# Fitting a helical minibinder to NrdR

A phenylalanine near the tail of the transcriptional repressor NrdR sat amid a stretch of hydrophobic side chains, and a small helical binder was modelled against that surface. The structures and effects described here came from a structural model, so they were plausible predictions that no experiment had checked.

The target: MQCPSCQNTDSRVLESRSADTGKSVRRRRECLNCDFRFTTYERVETVPITVIKRSESKETFSRSKLLNGLIRACEKTCIDNQKIESIVDEIEIQLQQRNMKEVSSSDLGEMVLGQLKGLSEVAYIRFASVYRQFNGINDFVETLETFKPDKKLATVI

The starting binder: SMSEEIERDDDKLIEEIKENVKEFEKGGPELEKYYRDMQRALEVALEYRELFKYMTVDKALIVLGLVEAMNAQLIKEFEEAKERVRRRRANQ

All mutations were made in the binder. Each mutant was built on, and compared with, the baseline, meaning the best design up to that point.

## 1. Positions 48, 51 and 54

We began with tyrosine 48 to phenylalanine, leucine 51 to methionine and tyrosine 54 to methionine; predicted binding stayed about the same. Phe48 lost the hydrogen bonds to the backbone of target Leu144 and Glu145 but kept its packing. Both methionines still met target Pro149, although Met54 no longer reached Ala154. The start remained the baseline.

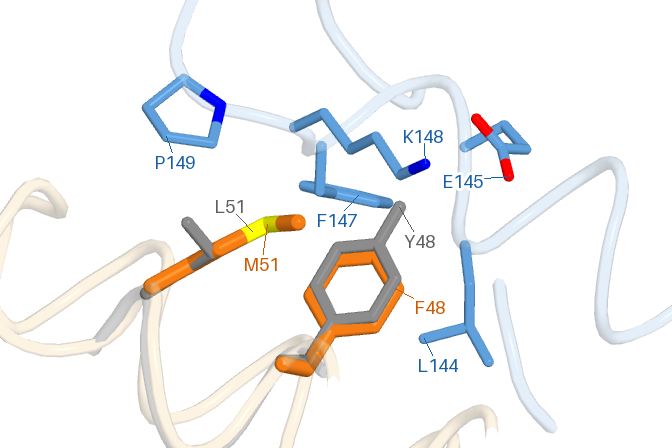
Tyrosine 48 to phenylalanine and leucine 51 to methionine near target Leu144, Lys148 and Pro149, with old side chains gray, new ones orange and target residues blue. In every panel, a dashed line is a polar contact in that particular model; the discussion ignores those that don't recur across predictions.

## 2. Positions 41, 52 and 59

When alanine 41 to leucine, phenylalanine 52 to methionine and lysine 59 to arginine were introduced, the predicted complex was far tighter. Ala41 had only grazed target Ile137, whereas Leu41 rested against target Phe140. Arg59 hydrogen-bonded to the backbone of target Phe147, which the lysine had hardly reached. Position 52 had no lasting contact either way. Added hydrophobic packing and a new polar anchor could both have helped, and all three mutations entered the baseline.

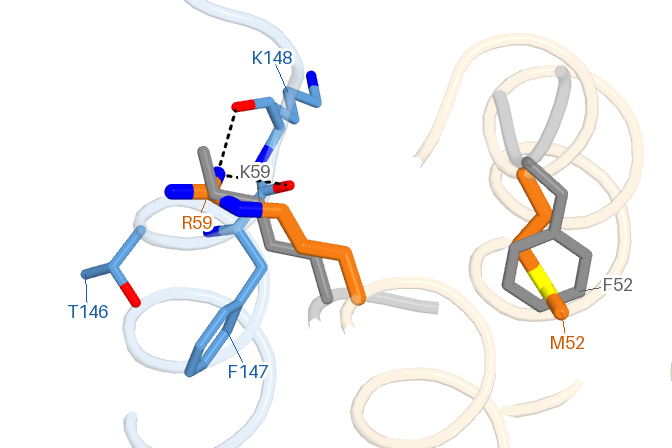
Lysine 59 to arginine and phenylalanine 52 to methionine, with target Thr146, Phe147 and Lys148.

## 3. Positions 37, 41 and 67

One would have expected the mutant with aspartate 37 to glutamate, leucine 41 to tryptophan and valine 67 to asparagine to bind far more weakly. The model could not place it reliably. Leu41 and Val67 had both touched target Phe140, so a bulky ring and a polar amide may have suited that spot poorly.

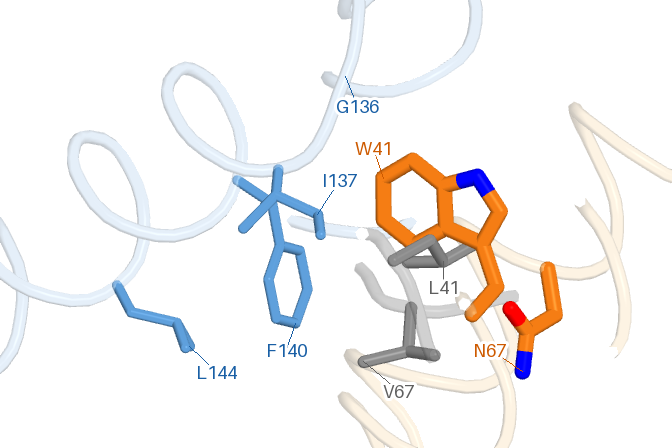
Leucine 41 to tryptophan and valine 67 to asparagine, with target Ile137, Phe140 and Leu144.

## 4. Positions 5, 59 and 62

Modelling glutamate 5 to aspartate, arginine 59 to serine and isoleucine 62 to phenylalanine suggested poorer binding. The shorter Asp5 fell away from target Lys76, and Ser59 lost the hydrogen bond to target Phe147. Phe62 traded target Val122 for Ala128 and Ser129, apparently without making up the difference.

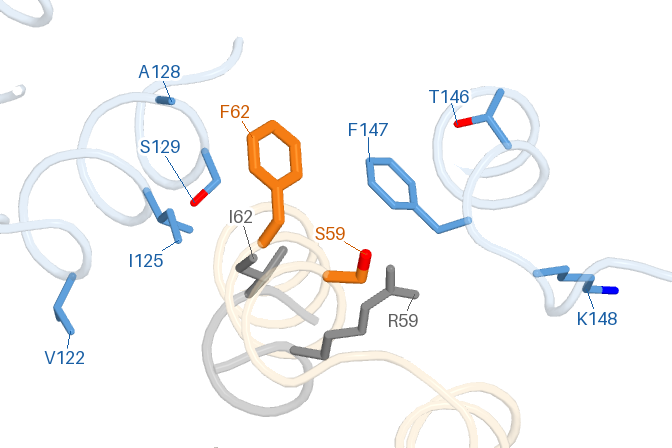
Isoleucine 62 to phenylalanine and arginine 59 to serine, with target Val122, Ile125, Ser129 and Phe147.

## 5. Positions 37, 40 and 48

Aspartate 37 to asparagine, arginine 40 to glutamine and tyrosine 48 to phenylalanine were expected to weaken binding greatly. Both amides still lay against target Ile137. Phe48 again lost its backbone hydrogen bond, but the first mutant had tolerated that. Binder contacts with target Lys76 and Phe140 also thinned, though the size of the drop was not clearly explained.

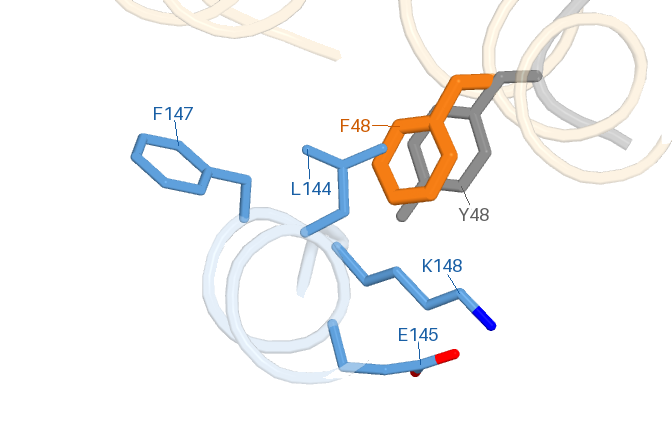
Tyrosine 48 to phenylalanine, with target Leu144, Glu145 and Lys148.

## 6. Positions 5, 37 and 66

Next came glutamate 5 to tryptophan, aspartate 37 to leucine and leucine 66 to valine; predicted binding deteriorated sharply. No dependable complex emerged. In the helix 3 face of the baseline, Leu66 had bridged target Phe134, Leu144 and Phe147, a span perhaps too wide for valine. Trp5 also removed an acid beside target Lys76.

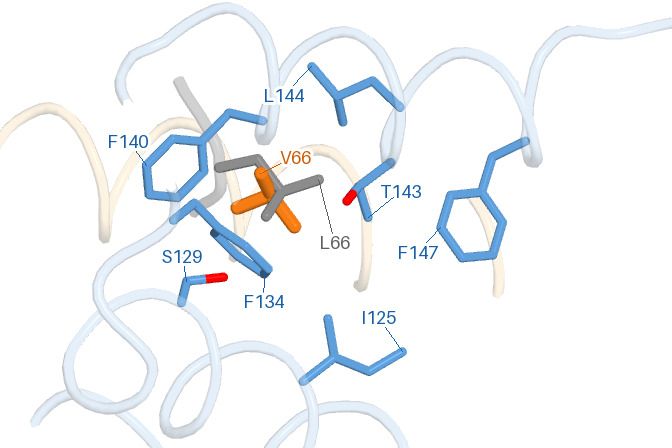
Leucine 66 to valine, with target Phe134, Leu144 and Phe147.

## 7. Positions 48, 58 and 73

With tyrosine 48 to lysine, aspartate 58 to glutamine and glutamine 73 to threonine, the computed complex was much weaker. Its arrangement was uncertain. Tyr48 and Gln73 had hydrogen-bonded to the target backbone at Leu144 and Phe134, respectively. Threonine was probably too short to do so, and Lys48 would have brought a like charge toward target Lys148.

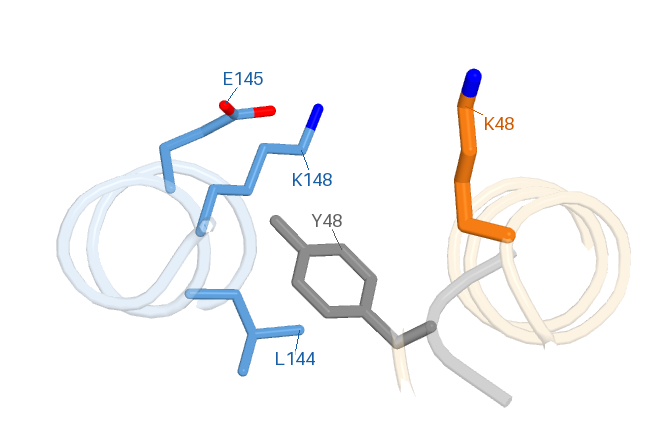
Tyrosine 48 to lysine, laid onto the baseline pose, with target Leu144, Glu145 and Lys148.

## 8. Positions 5, 48 and 66

One would have predicted the mutant with glutamate 5 to aspartate, tyrosine 48 to tryptophan and leucine 66 to asparagine to bind far less tightly. Asp5 again missed target Lys76. Trp48 reached target Phe147 but lost its hydrogen bond, while Asn66 let go of that ring. A polar amide among hydrophobic neighbors was likely costly.

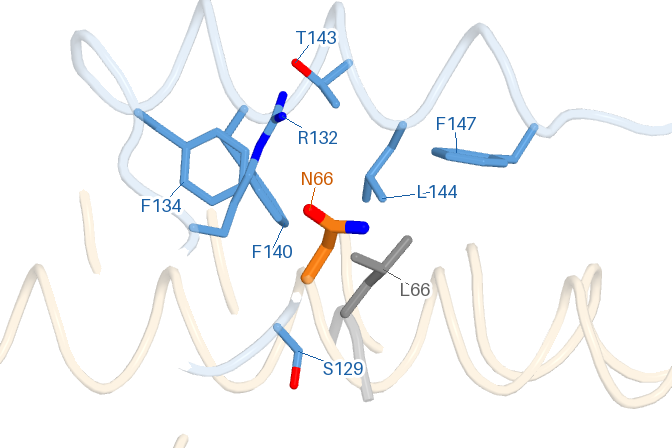
Leucine 66 to asparagine, with target Phe134, Leu144 and Phe147.

## 9. Positions 58, 66 and 69

Evaluating aspartate 58 to tyrosine, leucine 66 to glutamine and alanine 69 to valine suggested much poorer binding. There was no trustworthy docking to inspect. Gln66 put a polar group where leucine had packed, and valine may have crowded target Ser129, which Ala69 had touched.

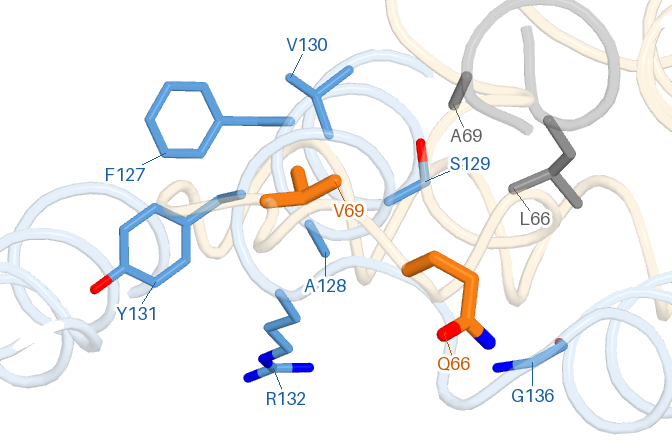
Leucine 66 to glutamine and alanine 69 to valine, laid onto the baseline pose, with target Ser129 and Val130.

## 10. Positions 2, 46 and 60

Methionine 2 to leucine, leucine 46 to glutamate and alanine 60 to methionine were expected to improve binding. Leu2 leaned on target Lys76 as methionine had, and neither of the other positions held a steady contact before or after. The contacts therefore left the gain unexplained. All three mutations joined the baseline.

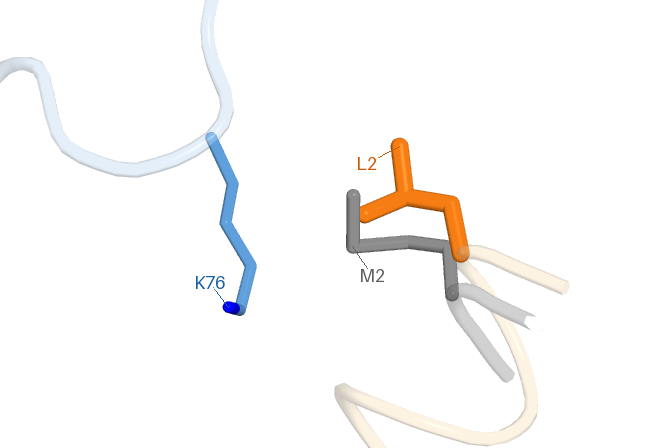
Methionine 2 to leucine, beside target Lys76.

## 11. Positions 2, 48 and 66

Then came leucine 2 to isoleucine, tyrosine 48 to histidine and leucine 66 to histidine; predicted binding fell steeply. The model settled on no convincing fit. Tyr48 and Leu66 had both covered target Leu144, and two polar imidazoles probably made a poorer cover.

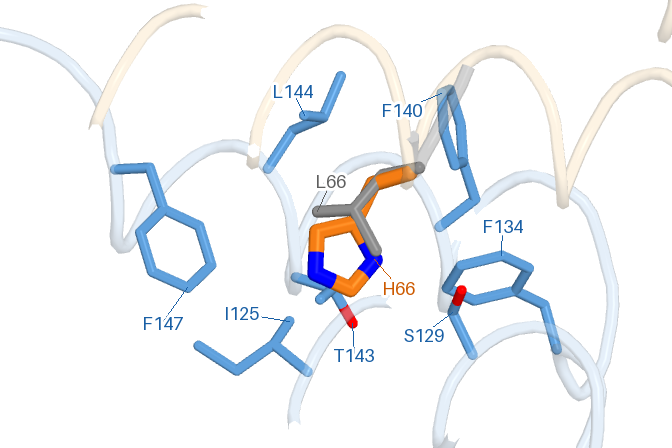
Leucine 66 to histidine, laid onto the baseline pose, with target Phe134, Leu144 and Phe147.

## 12. Positions 48, 59 and 62

When tyrosine 48 to phenylalanine, arginine 59 to tyrosine and isoleucine 62 to valine were introduced, the modelled complex was weaker. All three kept their packing partners, but the hydrogen bonds to the backbone of target Leu144 and Phe147 disappeared. As in the fourth mutant, losing Arg59 may have mattered.

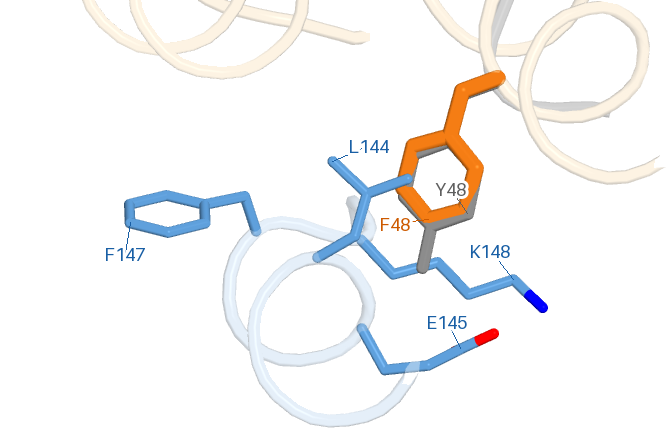
Tyrosine 48 to phenylalanine, with target Leu144, Phe147 and Lys148.

## 13. Positions 65, 69 and 70

One would have expected the mutant with glycine 65 to tyrosine, alanine 69 to glutamine and methionine 70 to glutamate to bind more weakly. Tyr65 reached target Arg72, Ala73, Arg126 and Val130, where glycine had made little contact. However, Gln69 lost target Ser129, and Glu70 lost target Phe134. A charge against target Ile137 and Phe140 plausibly outweighed the added packing.

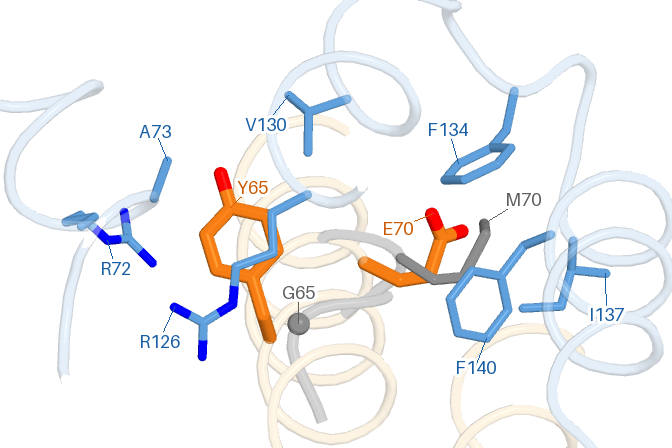
Methionine 70 to glutamate and glycine 65 to tyrosine, with target Arg72, Arg126, Phe134 and Phe140.

## 14. Positions 40, 66 and 67

Modelling arginine 40 to tyrosine, leucine 66 to methionine and valine 67 to threonine suggested far poorer binding. The binder shifted on the target. Tyr40 gained target Val141, but Met66 and Thr67 lost steady contact, and the salt bridge from binder Asp9 to target Lys76 broke. Being hydrophobic may not have been enough at position 66.

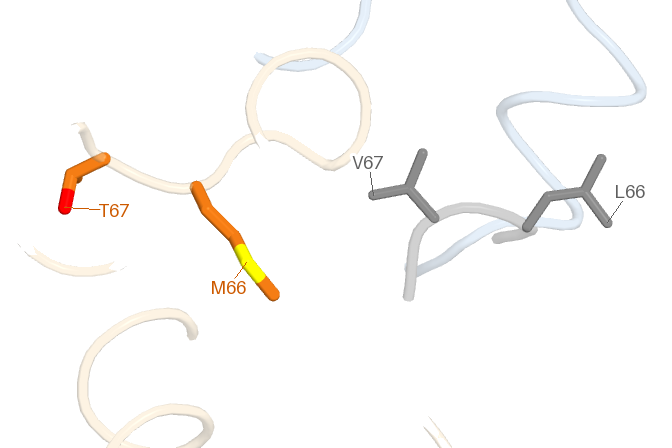
Leucine 66 to methionine and valine 67 to threonine, with the old binder laid onto the new pose and no target residue close enough to draw.

## 15. Positions 48, 58 and 61

Tyrosine 48 to tryptophan, aspartate 58 to phenylalanine and leucine 61 to glutamine were expected to weaken binding severely. Trp48 packed more widely but lost its hydrogen bond. Phe58 and Gln61 both left target Val122, and Gln61 also left target Lys76. The salt bridges from binder Glu5 and Asp9 to that lysine vanished too, suggesting that this whole edge had loosened.

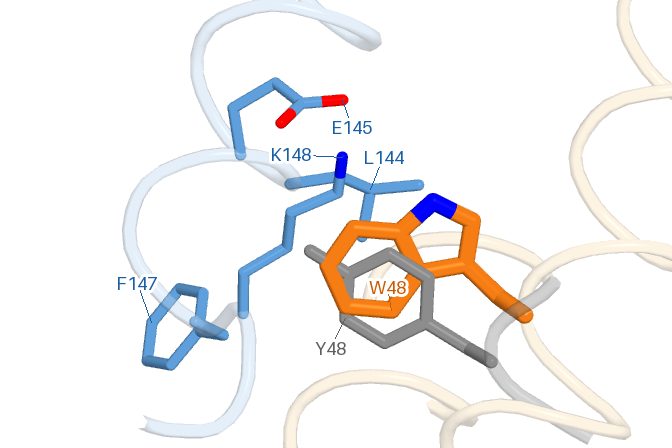
Tyrosine 48 to tryptophan, with target Leu144, Phe147 and Lys148.

## 16. Positions 40, 41 and 62

We turned to arginine 40 to methionine, leucine 41 to phenylalanine and isoleucine 62 to glycine; predicted binding deteriorated greatly. Met40 and Phe41 kept their predecessors' partners. Ile62 had nestled among target Val122, Ile125 and Phe147, and glycine retained almost none of that contact. It probably left a cavity and may have destabilized helix 3.

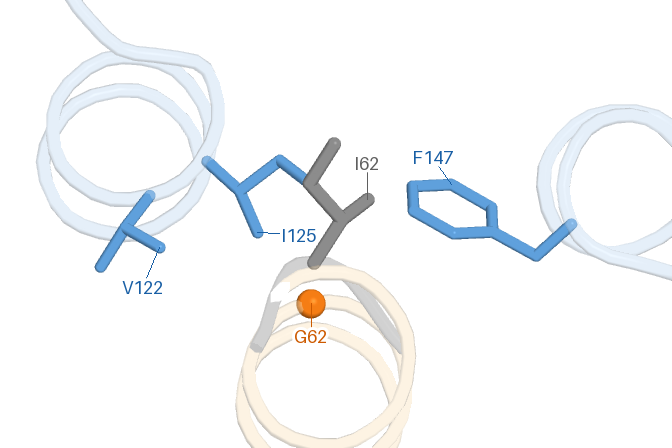
Isoleucine 62 to glycine, with target Val122, Ile125 and Phe147.

## 17. Positions 58, 69 and 70

With aspartate 58 to serine, alanine 69 to leucine and methionine 70 to arginine, the predicted complex was far weaker. Its geometry could not be trusted. Arginine would have put a charge where Met70 had met target Phe134, Ile137 and Phe140, and leucine may have been too large beside target Ser129 and Val130.

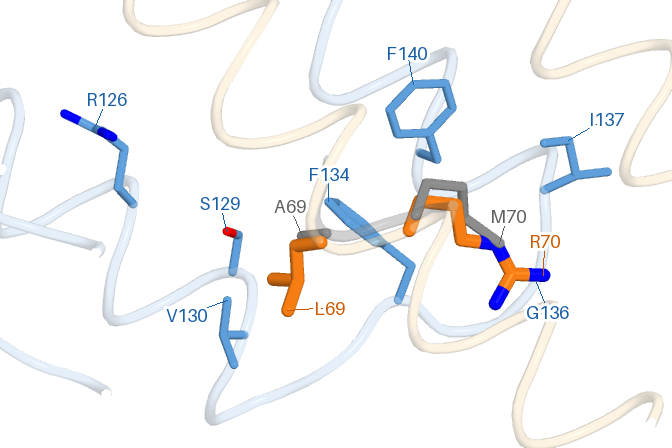
Methionine 70 to arginine and alanine 69 to leucine, laid onto the baseline pose, with target Ser129, Val130, Phe134 and Phe140.

## 18. Positions 55, 61 and 73

One would have predicted the mutant with methionine 55 to asparagine, leucine 61 to tyrosine and glutamine 73 to tyrosine to bind much more weakly. No credible placement was found. Met55 had touched target Pro149, Leu61 had sat against target Lys76 and Val122, and Gln73 had hydrogen-bonded to target Phe134. Any of the replacements could have upset the fit.

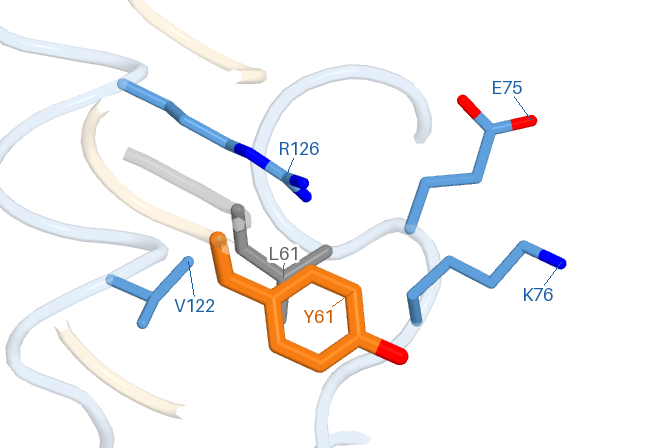
Leucine 61 to tyrosine, with target Lys76, Val122 and Arg126.

## What the site asked of a binder

The best design was the tenth mutant, which also carried the second mutant's changes. It was predicted to bind far better than the start, with a confidently modelled interface.

Its sequence: SLSEEIERDDDKLIEEIKENVKEFEKGGPELEKYYRDMQRLLEVAEEYRELMKYMTVDRMLIVLGLVEAMNAQLIKEFEEAKERVRRRRANQ

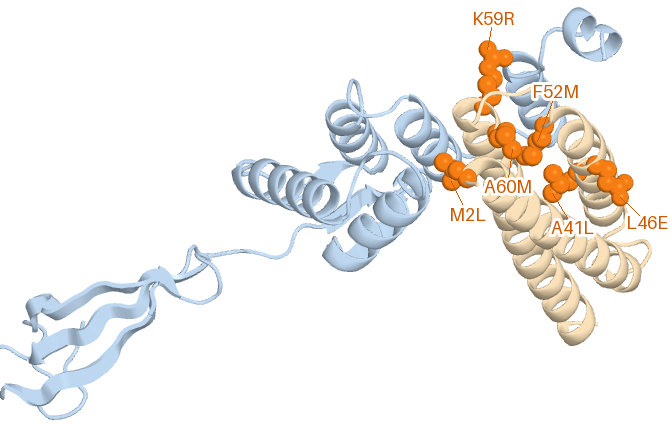
The final complex, with the target pale blue, the binder pale orange and side chains that differ from the start as orange spheres.

Because mutations always came in groups, the preferences at single positions remained inferences. The predictions favored a hydrophobic center, with binder Ile62, Leu66 and Met70 covering target Val122, Ile125, Phe134, Ile137, Leu144 and Phe147. Binder Leu41, Val44 and Val67 joined Met70 around target Phe140, while a small Ala69 fitted beside target Ser129.

Around that center, they favored side chains able to reach the target backbone: binder Arg59 to Phe147, Gln73 to Phe134 and, less decisively, Tyr48 to Leu144. At the edge, binder Glu5 and Asp9 paired with target Lys76, with binder Leu61 packed alongside.

The predictions argued against replacing binder Leu66, placing charged or polar groups on the hydrophobic patch, emptying position 62 or enlarging position 69. Larger aromatic side chains often touched more of the target, but no mutant that gained contacts that way was predicted to bind better.